# Nanobody mutations at a helix and strand of cytidine deaminase

The surface of cytidine deaminase covered by this nanobody (VHH) comprised a helix near the N-terminus, the loop leading into it and a neighboring β-strand. It mixed small and hydrophobic side chains with several glutamates and arginines. All structures and effects described here came from computational prediction, and none was confirmed by experiment.

Target sequence: MAETEPAETASDEELLELARAARTGAYAPYSSFRVGAALGTADGRVFTGANVENASMPAGVCAERVAVPQAIMAGATELMVIAVAGDGDGPCLPCGICRQVLYEFSPALRVLATGVSGATAEFVLEHDLLPNAFGPADLR

Starting nanobody: QVQLQESGGGLVQAGGSLRLSCVASGRSISRDFVVWFRQAPGKERKFVAAIVGGPTDEAESVKGRFTISRDNAKNTVHLQMNSLKPEDTAVYYCHSLDLTSGRKYWGKGTQVTVSS

Modelled complex:
């Protein structure tokens, strides 16, 4: 018998697999490289995304940039962990634009990167992926 | 109140088969991101299989042996487990993610024990 658990944060394993499965929602006809993301928030909710390419490449949207706005619009603004999964064998890291988007809301965000082989790497955004970043405090 | 109820677990010899079911009540899970996880004693919960609409994904350790499927008429997700091995012994949990709200739901689990 299942119970609702609204306050329990998503586990790393849950997020990794949701990110992998989210790749099925990708639109990637140009690269044939799918990326999925699963973003866990402090209130225990999870928001997913997948990359949506565009013939005009600057108009494309990364998996992370699909997931983050959903969380923000839902009022789940305290981002705790994001898992990112690509079609490659090794860990799929966020691109530079996505690192900046994530940094806006959660400099201390844990980032779990994985791929089809199951190898997983963990990073802390402000320490490992975007050190000395420009952020909201710089615009005061 | 949303509830997920797993069934179909039990004791089986290696090489045997079991079919797990996860039945939802209180809301439709037809559009949910549904995942089976398992937890062996003293270990973390591990991914087994997922279904998102039609497409599925399975953990490498169970590919070719386990199949996840959905019966929307019965608000149910199944896990067909074939060629079972002792290392498949675990409590199996149904997890459903509401893609609109971001809310997640867990079942209480069903025990699967595979004897050698």
């Amino acid at each position: 018998m299942a119970e609702t658990e609204p306050a329990e944060t998503a586990s790393d394993e849950e997020l990794l697999e949701l990110a992998r499965a989210a790749r099925t929602g990708a639109y990637a006809p140009y690269s044939s490289f799918r990326v999925g993301a699963a973003l866990g928030t402090a209130d225990g909710r999870v928001f997913t995304g997948a990359n949506v390419e565009n013939a005009s490449m600057p108009a494309g949207v990364c998996a992370e940039r699909v997931a983050v706005p959903q969380a923000i619009m839902a009022g789940a603004t305290e981002l705790m962990v994001i898992a990112v999964a690509g079609d490659g064998d090794g860990p799929c890291l966020p691109c530079g634009i996505c690192r900046q988007v994530l940094y806006e809301f959660s400099p201390a965000l844990r980032v779990l990167a994985t791929g089809v082989s199951g190898a997983t790497a963990e990073f802390v955004l402000e320490h490992d992926l975007l050190p000395n970043a420009f952020g909201p405090a710089d615009l005061r | 109140q949303v509830q997920l109820q797993e069934s179909g677990g039990g004791l089986v010899q290696a090489g045997g088969s079991l079919r797990l079911s996860c039945v939802a009540s209180g809301r439709s899970i037809s559009r949910d991101f549904v995942v089976w996880f398992r937890q062996a004693p003293g270990k973390e919960r591990k991914f087994v299989a997922a279904i998102v609409g039609g497409p599925t994904d399975e953990a490498e350790s169970v590919k070719g042996r386990f199949t996840i499927s959905r019966d929307n008429a019965k608000n149910t997700v199944h896990l067909q487990m074939n060629s079972l091995k002792p290392e498949d012994t675990a409590v199996y949990y149904c997890h459903s993610l509401d893609l609109t709200s971001g809310r997640k739901y867990w079942g209480k689990g069903t025990q699967v024990t595979v004897s050698s």

Residues are numbered sequentially along each chain, without an antibody numbering scheme. Each candidate was made from, and compared with, the best design so far, called the reference.

## CDR3 at the strand and N-terminal loop

Given the mutation of leucine 97 to glutamate in CDR3, the first candidate was expected to bind far more weakly than the reference. Leu97 had rested against target Val46, whereas the glutamate variant could not be placed on the target with confidence. A carboxylate was probably costly to bury against this nonpolar patch, and leucine was retained.

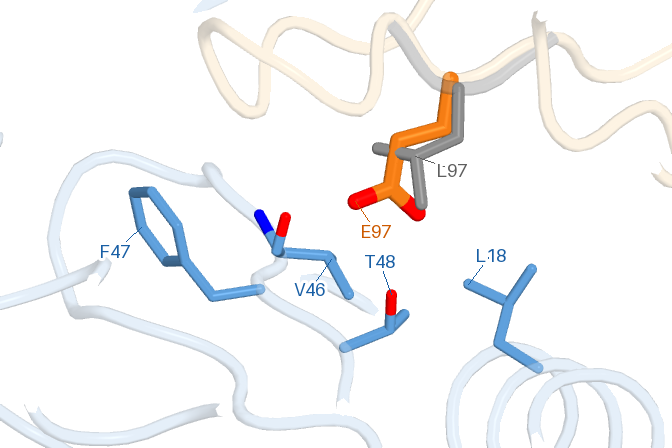
Leucine 97 to glutamate, with the variant overlaid on the earlier pose, showing the old side chain in gray, the new one in orange and target Leu18, Val46, Phe47 and Thr48 in blue. Only one of the repeated predictions is pictured each time, with dashes for its possible hydrogen bonds; only those that persist from model to model count as bonds in the text.

With arginine 103 changed to asparagine, also in CDR3, the binder was predicted to bind about as before. Arg103 had lain against target Arg45, which the shorter asparagine only grazed. Contact between two positively charged side chains may have been worth little to begin with. The reference was unchanged.

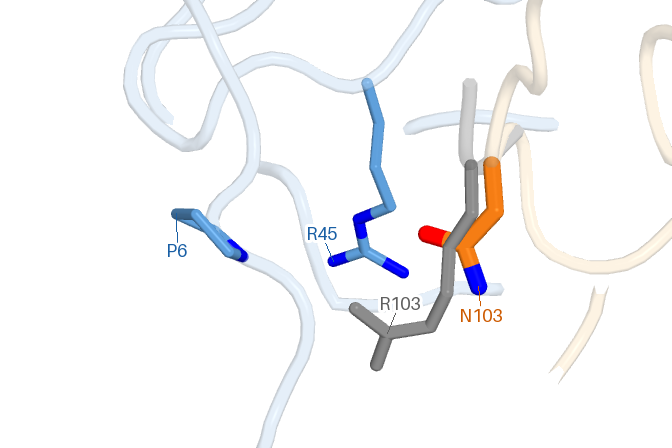
Arginine 103 to asparagine, with target Pro6 and Arg45.

On mutation of the next residue, lysine 104, to arginine, the binder outperformed the reference in the prediction. Lys104 had hydrogen bonded to the backbone of target Glu8 and contacted Ala10, Glu14 and Val46. Arginine preserved the Glu8, Ala10 and Val46 interactions, formed a salt bridge with Glu14 and added a hydrogen bond to the Gly44 backbone. Its broad, flat end plausibly spanned the space between loop and strand better than lysine's small amine. This candidate became the reference.

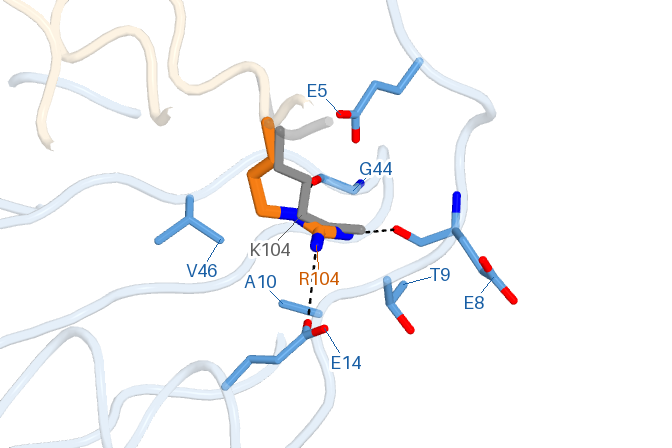
Lysine 104 to arginine, with target Glu8, Ala10, Glu14, Gly44 and Val46 among the residues drawn.

## CDR2 and CDR3 between helix and strand

The candidate bearing alanine 50 to valine in CDR2 was computed to perform like the reference. Ala50 had only brushed target Ala21 on the helix, and valine made no consistent contact with the target. The extra bulk apparently found nothing to fill, and alanine stayed.

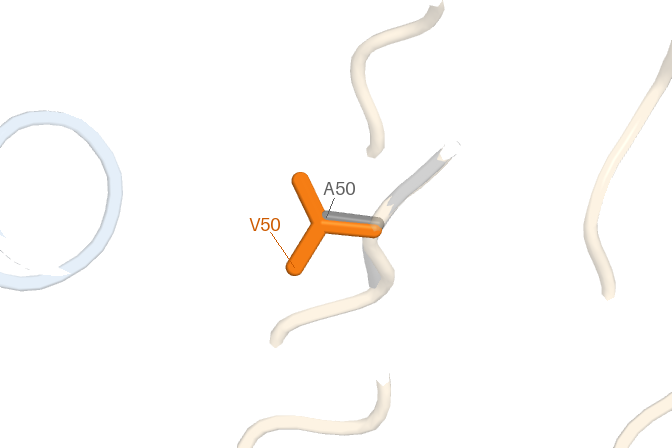
Alanine 50 to valine, with the old binder overlaid on the new pose and no target residue near enough to be drawn.

Introduced into the reference, the CDR3 mutation of glycine 102 to aspartate severely impaired predicted binding. Gly102 had formed a backbone-to-backbone hydrogen bond with target Val46. Aspartate lost that bond and lay against target Arg45 and Phe47, while binder Leu97 lost contact with Val46. Elsewhere, binder Val35 reached target Ala21, and binder Lys46 gained a salt bridge with Glu17 but approached the like-charged Arg20. A side chain at position 102 seemed to disturb the close fit of CDR3 to the strand. The mutation was discarded.

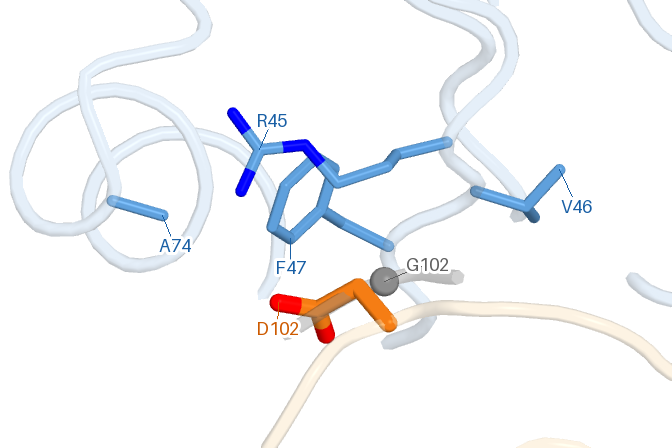
Glycine 102 to aspartate, with target Arg45, Val46, Phe47 and Ala74.

Given leucine 97 to isoleucine, the candidate was expected to equal the reference. The side chain exchanged its contact with target Val46 for one with Leu18 on the helix. Together with the glutamate result, this suggested that hydrophobic character mattered more here than exact shape. Leu97 remained.

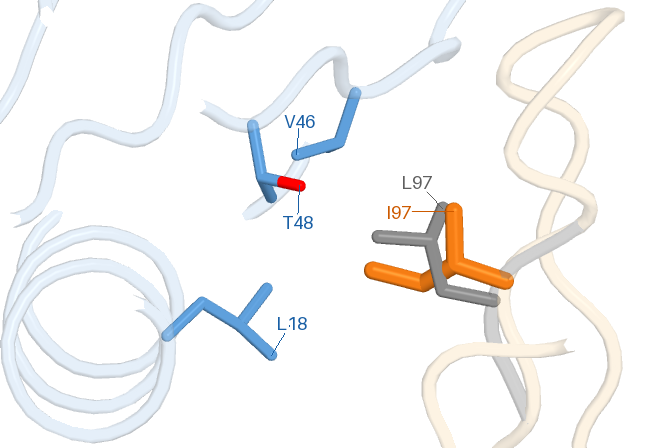
Leucine 97 to isoleucine, with target Leu18, Val46 and Thr48.

## CDR1 and CDR2 along the helix

Once phenylalanine 33 in CDR1 was changed to leucine, the binder was predicted to bind more tightly. Phe33 had pressed against target Leu18, Ala21, Ala22 and Thr48, while leucine touched only the last three, and lightly. However, binder Val35 now met Ala21, and two framework residues engaged target Glu17: Lys46 through a salt bridge and Phe47 through a backbone hydrogen bond. Removing the ring may have let the surrounding surface settle against the helix. Leu33 was carried forward.

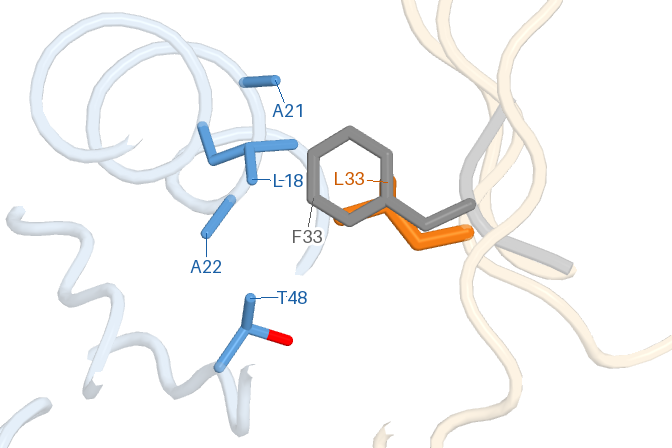
Phenylalanine 33 to leucine, with target Leu18, Ala21, Ala22 and Thr48.

With valine 35 mutated to proline in the same CDR, the binder underperformed the reference in the model. Proline maintained the contact with target Ala21, and binder Leu33 moved more firmly against Ala21 and Ala22. Binder Phe47, though, shifted its packing from target Glu17 to Arg20. These exchanges did not clearly explain the decline, although proline, which lacks a backbone NH, may have strained the nanobody's own structure. Valine was kept.

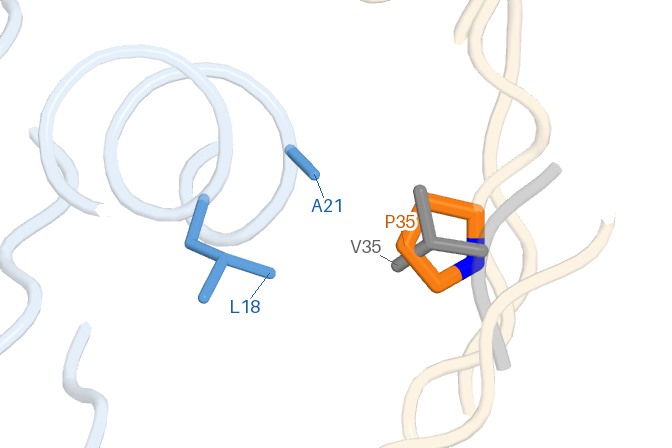
Valine 35 to proline, with target Leu18 and Ala21.

The candidate bearing three CDR2 mutations, proline 55 to alanine, threonine 56 to valine and aspartate 57 to tyrosine, was predicted to underperform the reference. Alanine preserved the contact of Pro55 with target Thr24, while valine lost the faint one that Thr56 had made there. Asp57 had touched Thr24 and formed a salt bridge with target Arg34; tyrosine instead lay against Arg20 and Ala21.

Binder Leu33 gained packing on Ala21, but binder Val35, Phe37 and Lys46 lost their respective interactions with target Ala21, Leu18 and Glu17. The loss of two salt bridges may have contributed, though no single mutation could be held responsible. None of the three was retained.

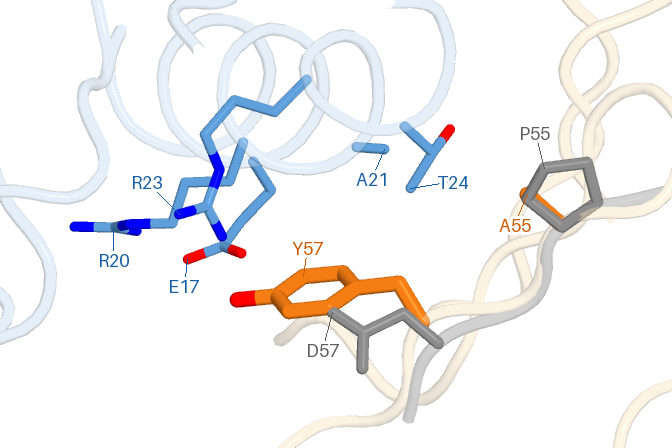
Aspartate 57 to tyrosine and proline 55 to alanine, with the old binder overlaid on the new pose and target Glu17, Arg20, Ala21, Arg23 and Thr24 drawn.

## CDR3 along the strand

Placed in the reference, arginine 104 to tryptophan left predicted binding essentially unaltered. Tryptophan gave up the salt bridge with target Glu14 and the hydrogen bond to Glu8, but kept the bond to the Gly44 backbone and lay across Glu8, Thr9, Ala10 and Val46. A positive charge was therefore not essential in the model. Both side chains end in a flat hydrogen-bond donor, which may explain why they suited the site similarly. Arginine stayed.

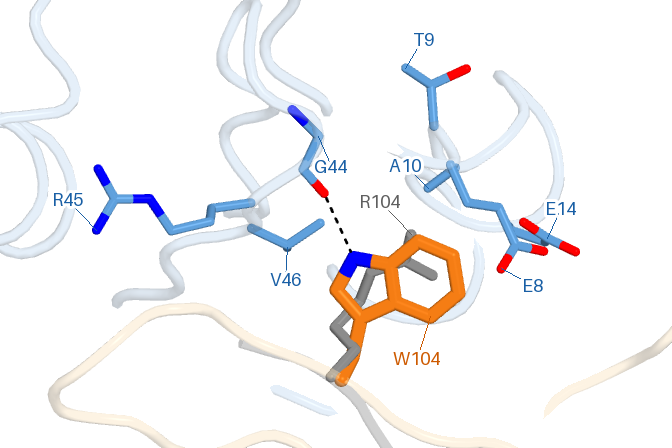
Arginine 104 to tryptophan, with target Glu8, Thr9, Ala10, Glu14, Gly44, Arg45 and Val46.

Given glycine 102 to leucine, the candidate was expected to fall far short of the reference. Where glycine had bonded to the backbone of target Val46, the leucine variant yielded no reliable binding pose. Since both charged and nonpolar replacements had now fared badly, limited room or a need for glycine's flexibility seemed a likelier cause than charge. The reference stood.

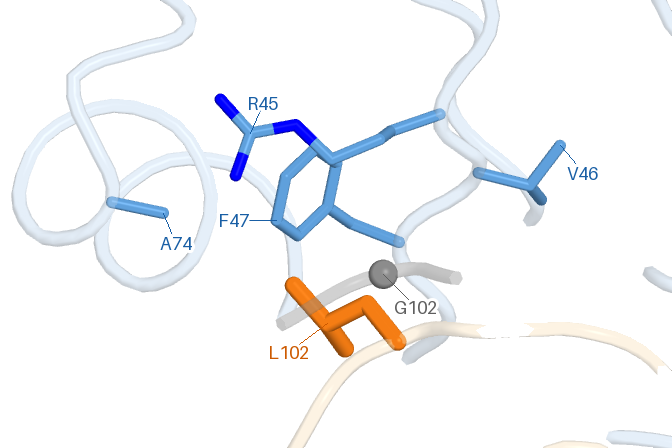
Glycine 102 to leucine, with target Arg45, Val46, Phe47 and Ala74.

When glycine 102 was instead changed to proline, the binder was modelled as binding more loosely, though the drop was smaller than with aspartate or leucine. Proline contacted target Arg45 and Phe47 without the hydrogen bond to Val46. Binder Ser101 also lost its backbone hydrogen bond to Arg45, and binder His95 and Leu97 separated from target Leu18 and Val46, respectively. New CDR2 interactions, Ala50 with target Thr24 and a salt bridge from Asp57 to target Arg23, did not compensate. Again the loop appeared to need glycine to sit against the strand, and Gly102 was kept.

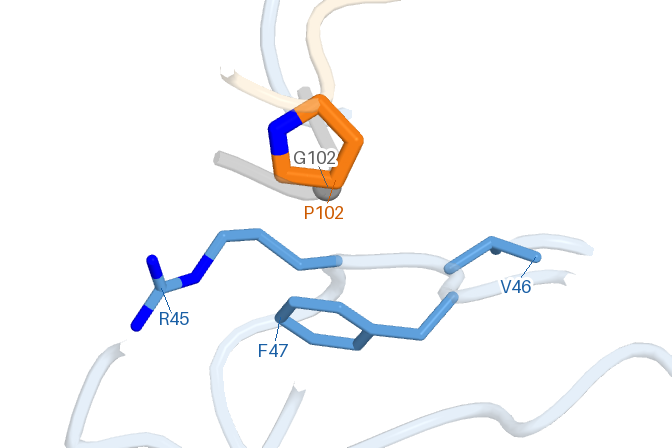
Glycine 102 to proline, with target Arg45, Val46 and Phe47.

After mutation of leucine 99 to phenylalanine, the binder's computed performance was about that of the reference. Both side chains merely skimmed target Phe47, Thr48 and Gln70, suggesting a peripheral position. Binder His95 and Leu97 lost contact with target Leu18 and Thr48, and Arg104 lost its bond to target Gly44, all without evident cost. Leucine remained.

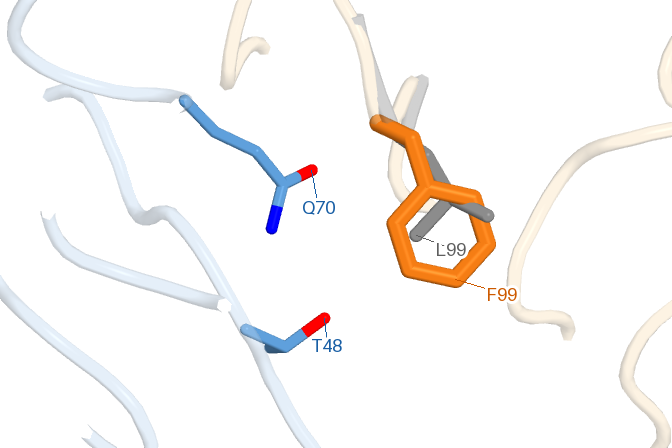
Leucine 99 to phenylalanine, with target Thr48 and Gln70.

## The CDR loops around the helix end and strand

The candidate bearing proline 55 to arginine in CDR2, with threonine 100 to isoleucine and serine 101 to glycine in CDR3, was predicted to outperform the reference. Pro55 had contacted only target Thr24, whereas arginine also lay along Gly25 and hydrogen bonded to the Ala26 backbone. Ile100, like the threonine before it, made slight contact with target Phe47 and Ala74. Gly101 only grazed target Arg45 and Phe47, lacking the backbone hydrogen bond that Ser101 had made to Arg45, and binder Arg104 lost its bond to target Gly44.

Arginine's reach past the end of the helix was a plausible source of the gain, but the mutations were not tested separately. All three entered the reference.

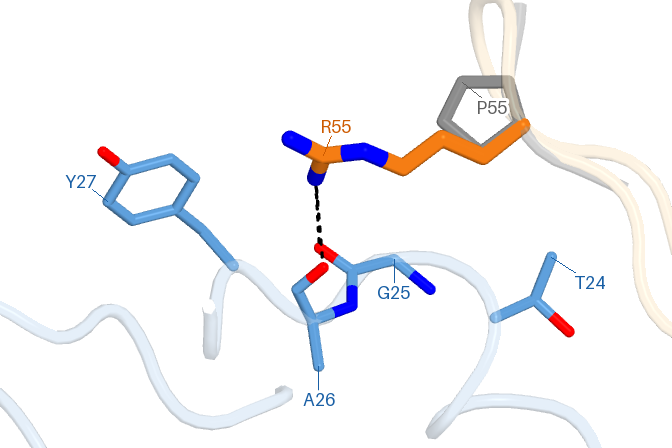
Proline 55 to arginine, with target Thr24, Gly25, Ala26 and Tyr27.

Introduced into this reference, the CDR1 mutation of leucine 33 to isoleucine impaired predicted binding. Leucine's light contacts with target Ala21, Ala22 and Thr48 gave way to firmer packing on Thr48 alone. Binder Val52 gained contact with target Gly25, binder His95 and Arg104 added interactions with Glu14, and binder Lys63 was no longer near the like-charged target Arg34. These seemingly favorable changes did not account for the outcome. Branching close to the backbone may have fitted this position less well, and leucine was retained.

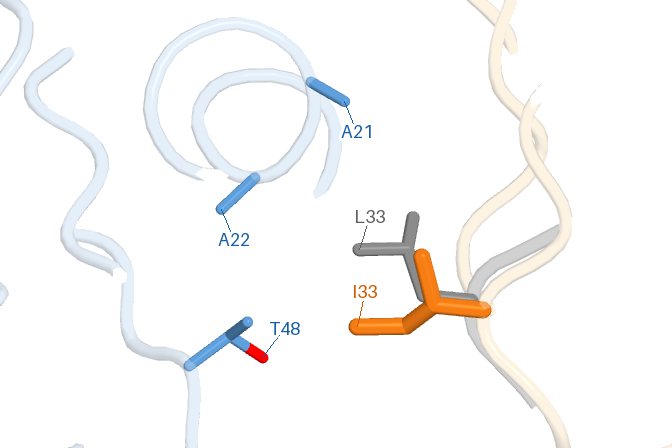
Leucine 33 to isoleucine, with target Ala21, Ala22 and Thr48.

## The resulting complex

The best design overall carried five mutations: phenylalanine 33 to leucine, proline 55 to arginine, threonine 100 to isoleucine, serine 101 to glycine and lysine 104 to arginine. It was predicted to bind far better than the starting nanobody, with a confidently modelled interface.

Final nanobody: QVQLQESGGGLVQAGGSLRLSCVASGRSISRDLVVWFRQAPGKERKFVAAIVGGRTDEAESVKGRFTISRDNAKNTVHLQMNSLKPEDTAVYYCHSLDLIGGRRYWGKGTQVTVSS

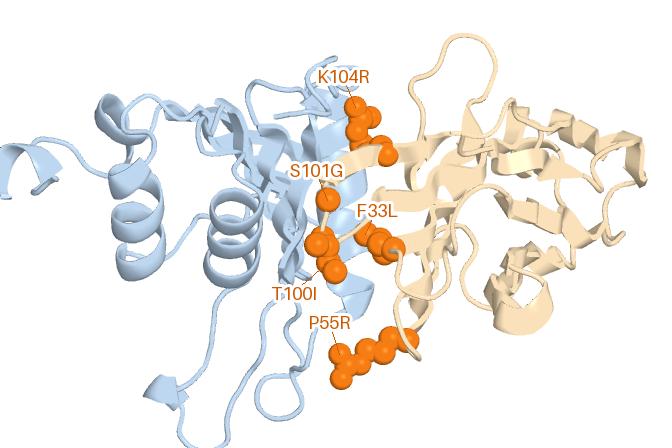
The whole final complex, with the target in pale blue, the binder in pale orange and the side chains that differ from the start as orange spheres.

## What the predictions favored on this surface

At the strand, the predictions favored glycine at binder position 102, bonded backbone to backbone with target Val46, and an aliphatic side chain, leucine or isoleucine, at 97. Position 104, between the strand and the N-terminal loop, was better served by arginine than by lysine, with tryptophan comparable to arginine.

Along the helix, they favored leucine at binder position 33 and valine at 35, facing target Ala21. In the best design, binder Phe37, Phe47 and His95 covered target Glu17, Leu18 and Ala21, while salt bridges joined binder Lys46 to Glu13 and Glu17, and binder Asp57 to Arg34. Binder Arg55 reached the backbone beyond the helix, though its benefit was seen only alongside Ile100 and Gly101. Binder positions 50, 99 and 103 tolerated the replacements tried but gained nothing from them.

The predictions argued most strongly against glutamate at 97 and against replacing Gly102. They also disfavored phenylalanine or isoleucine at 33, proline at 35, and the combination of Ala55, Val56 and Tyr57.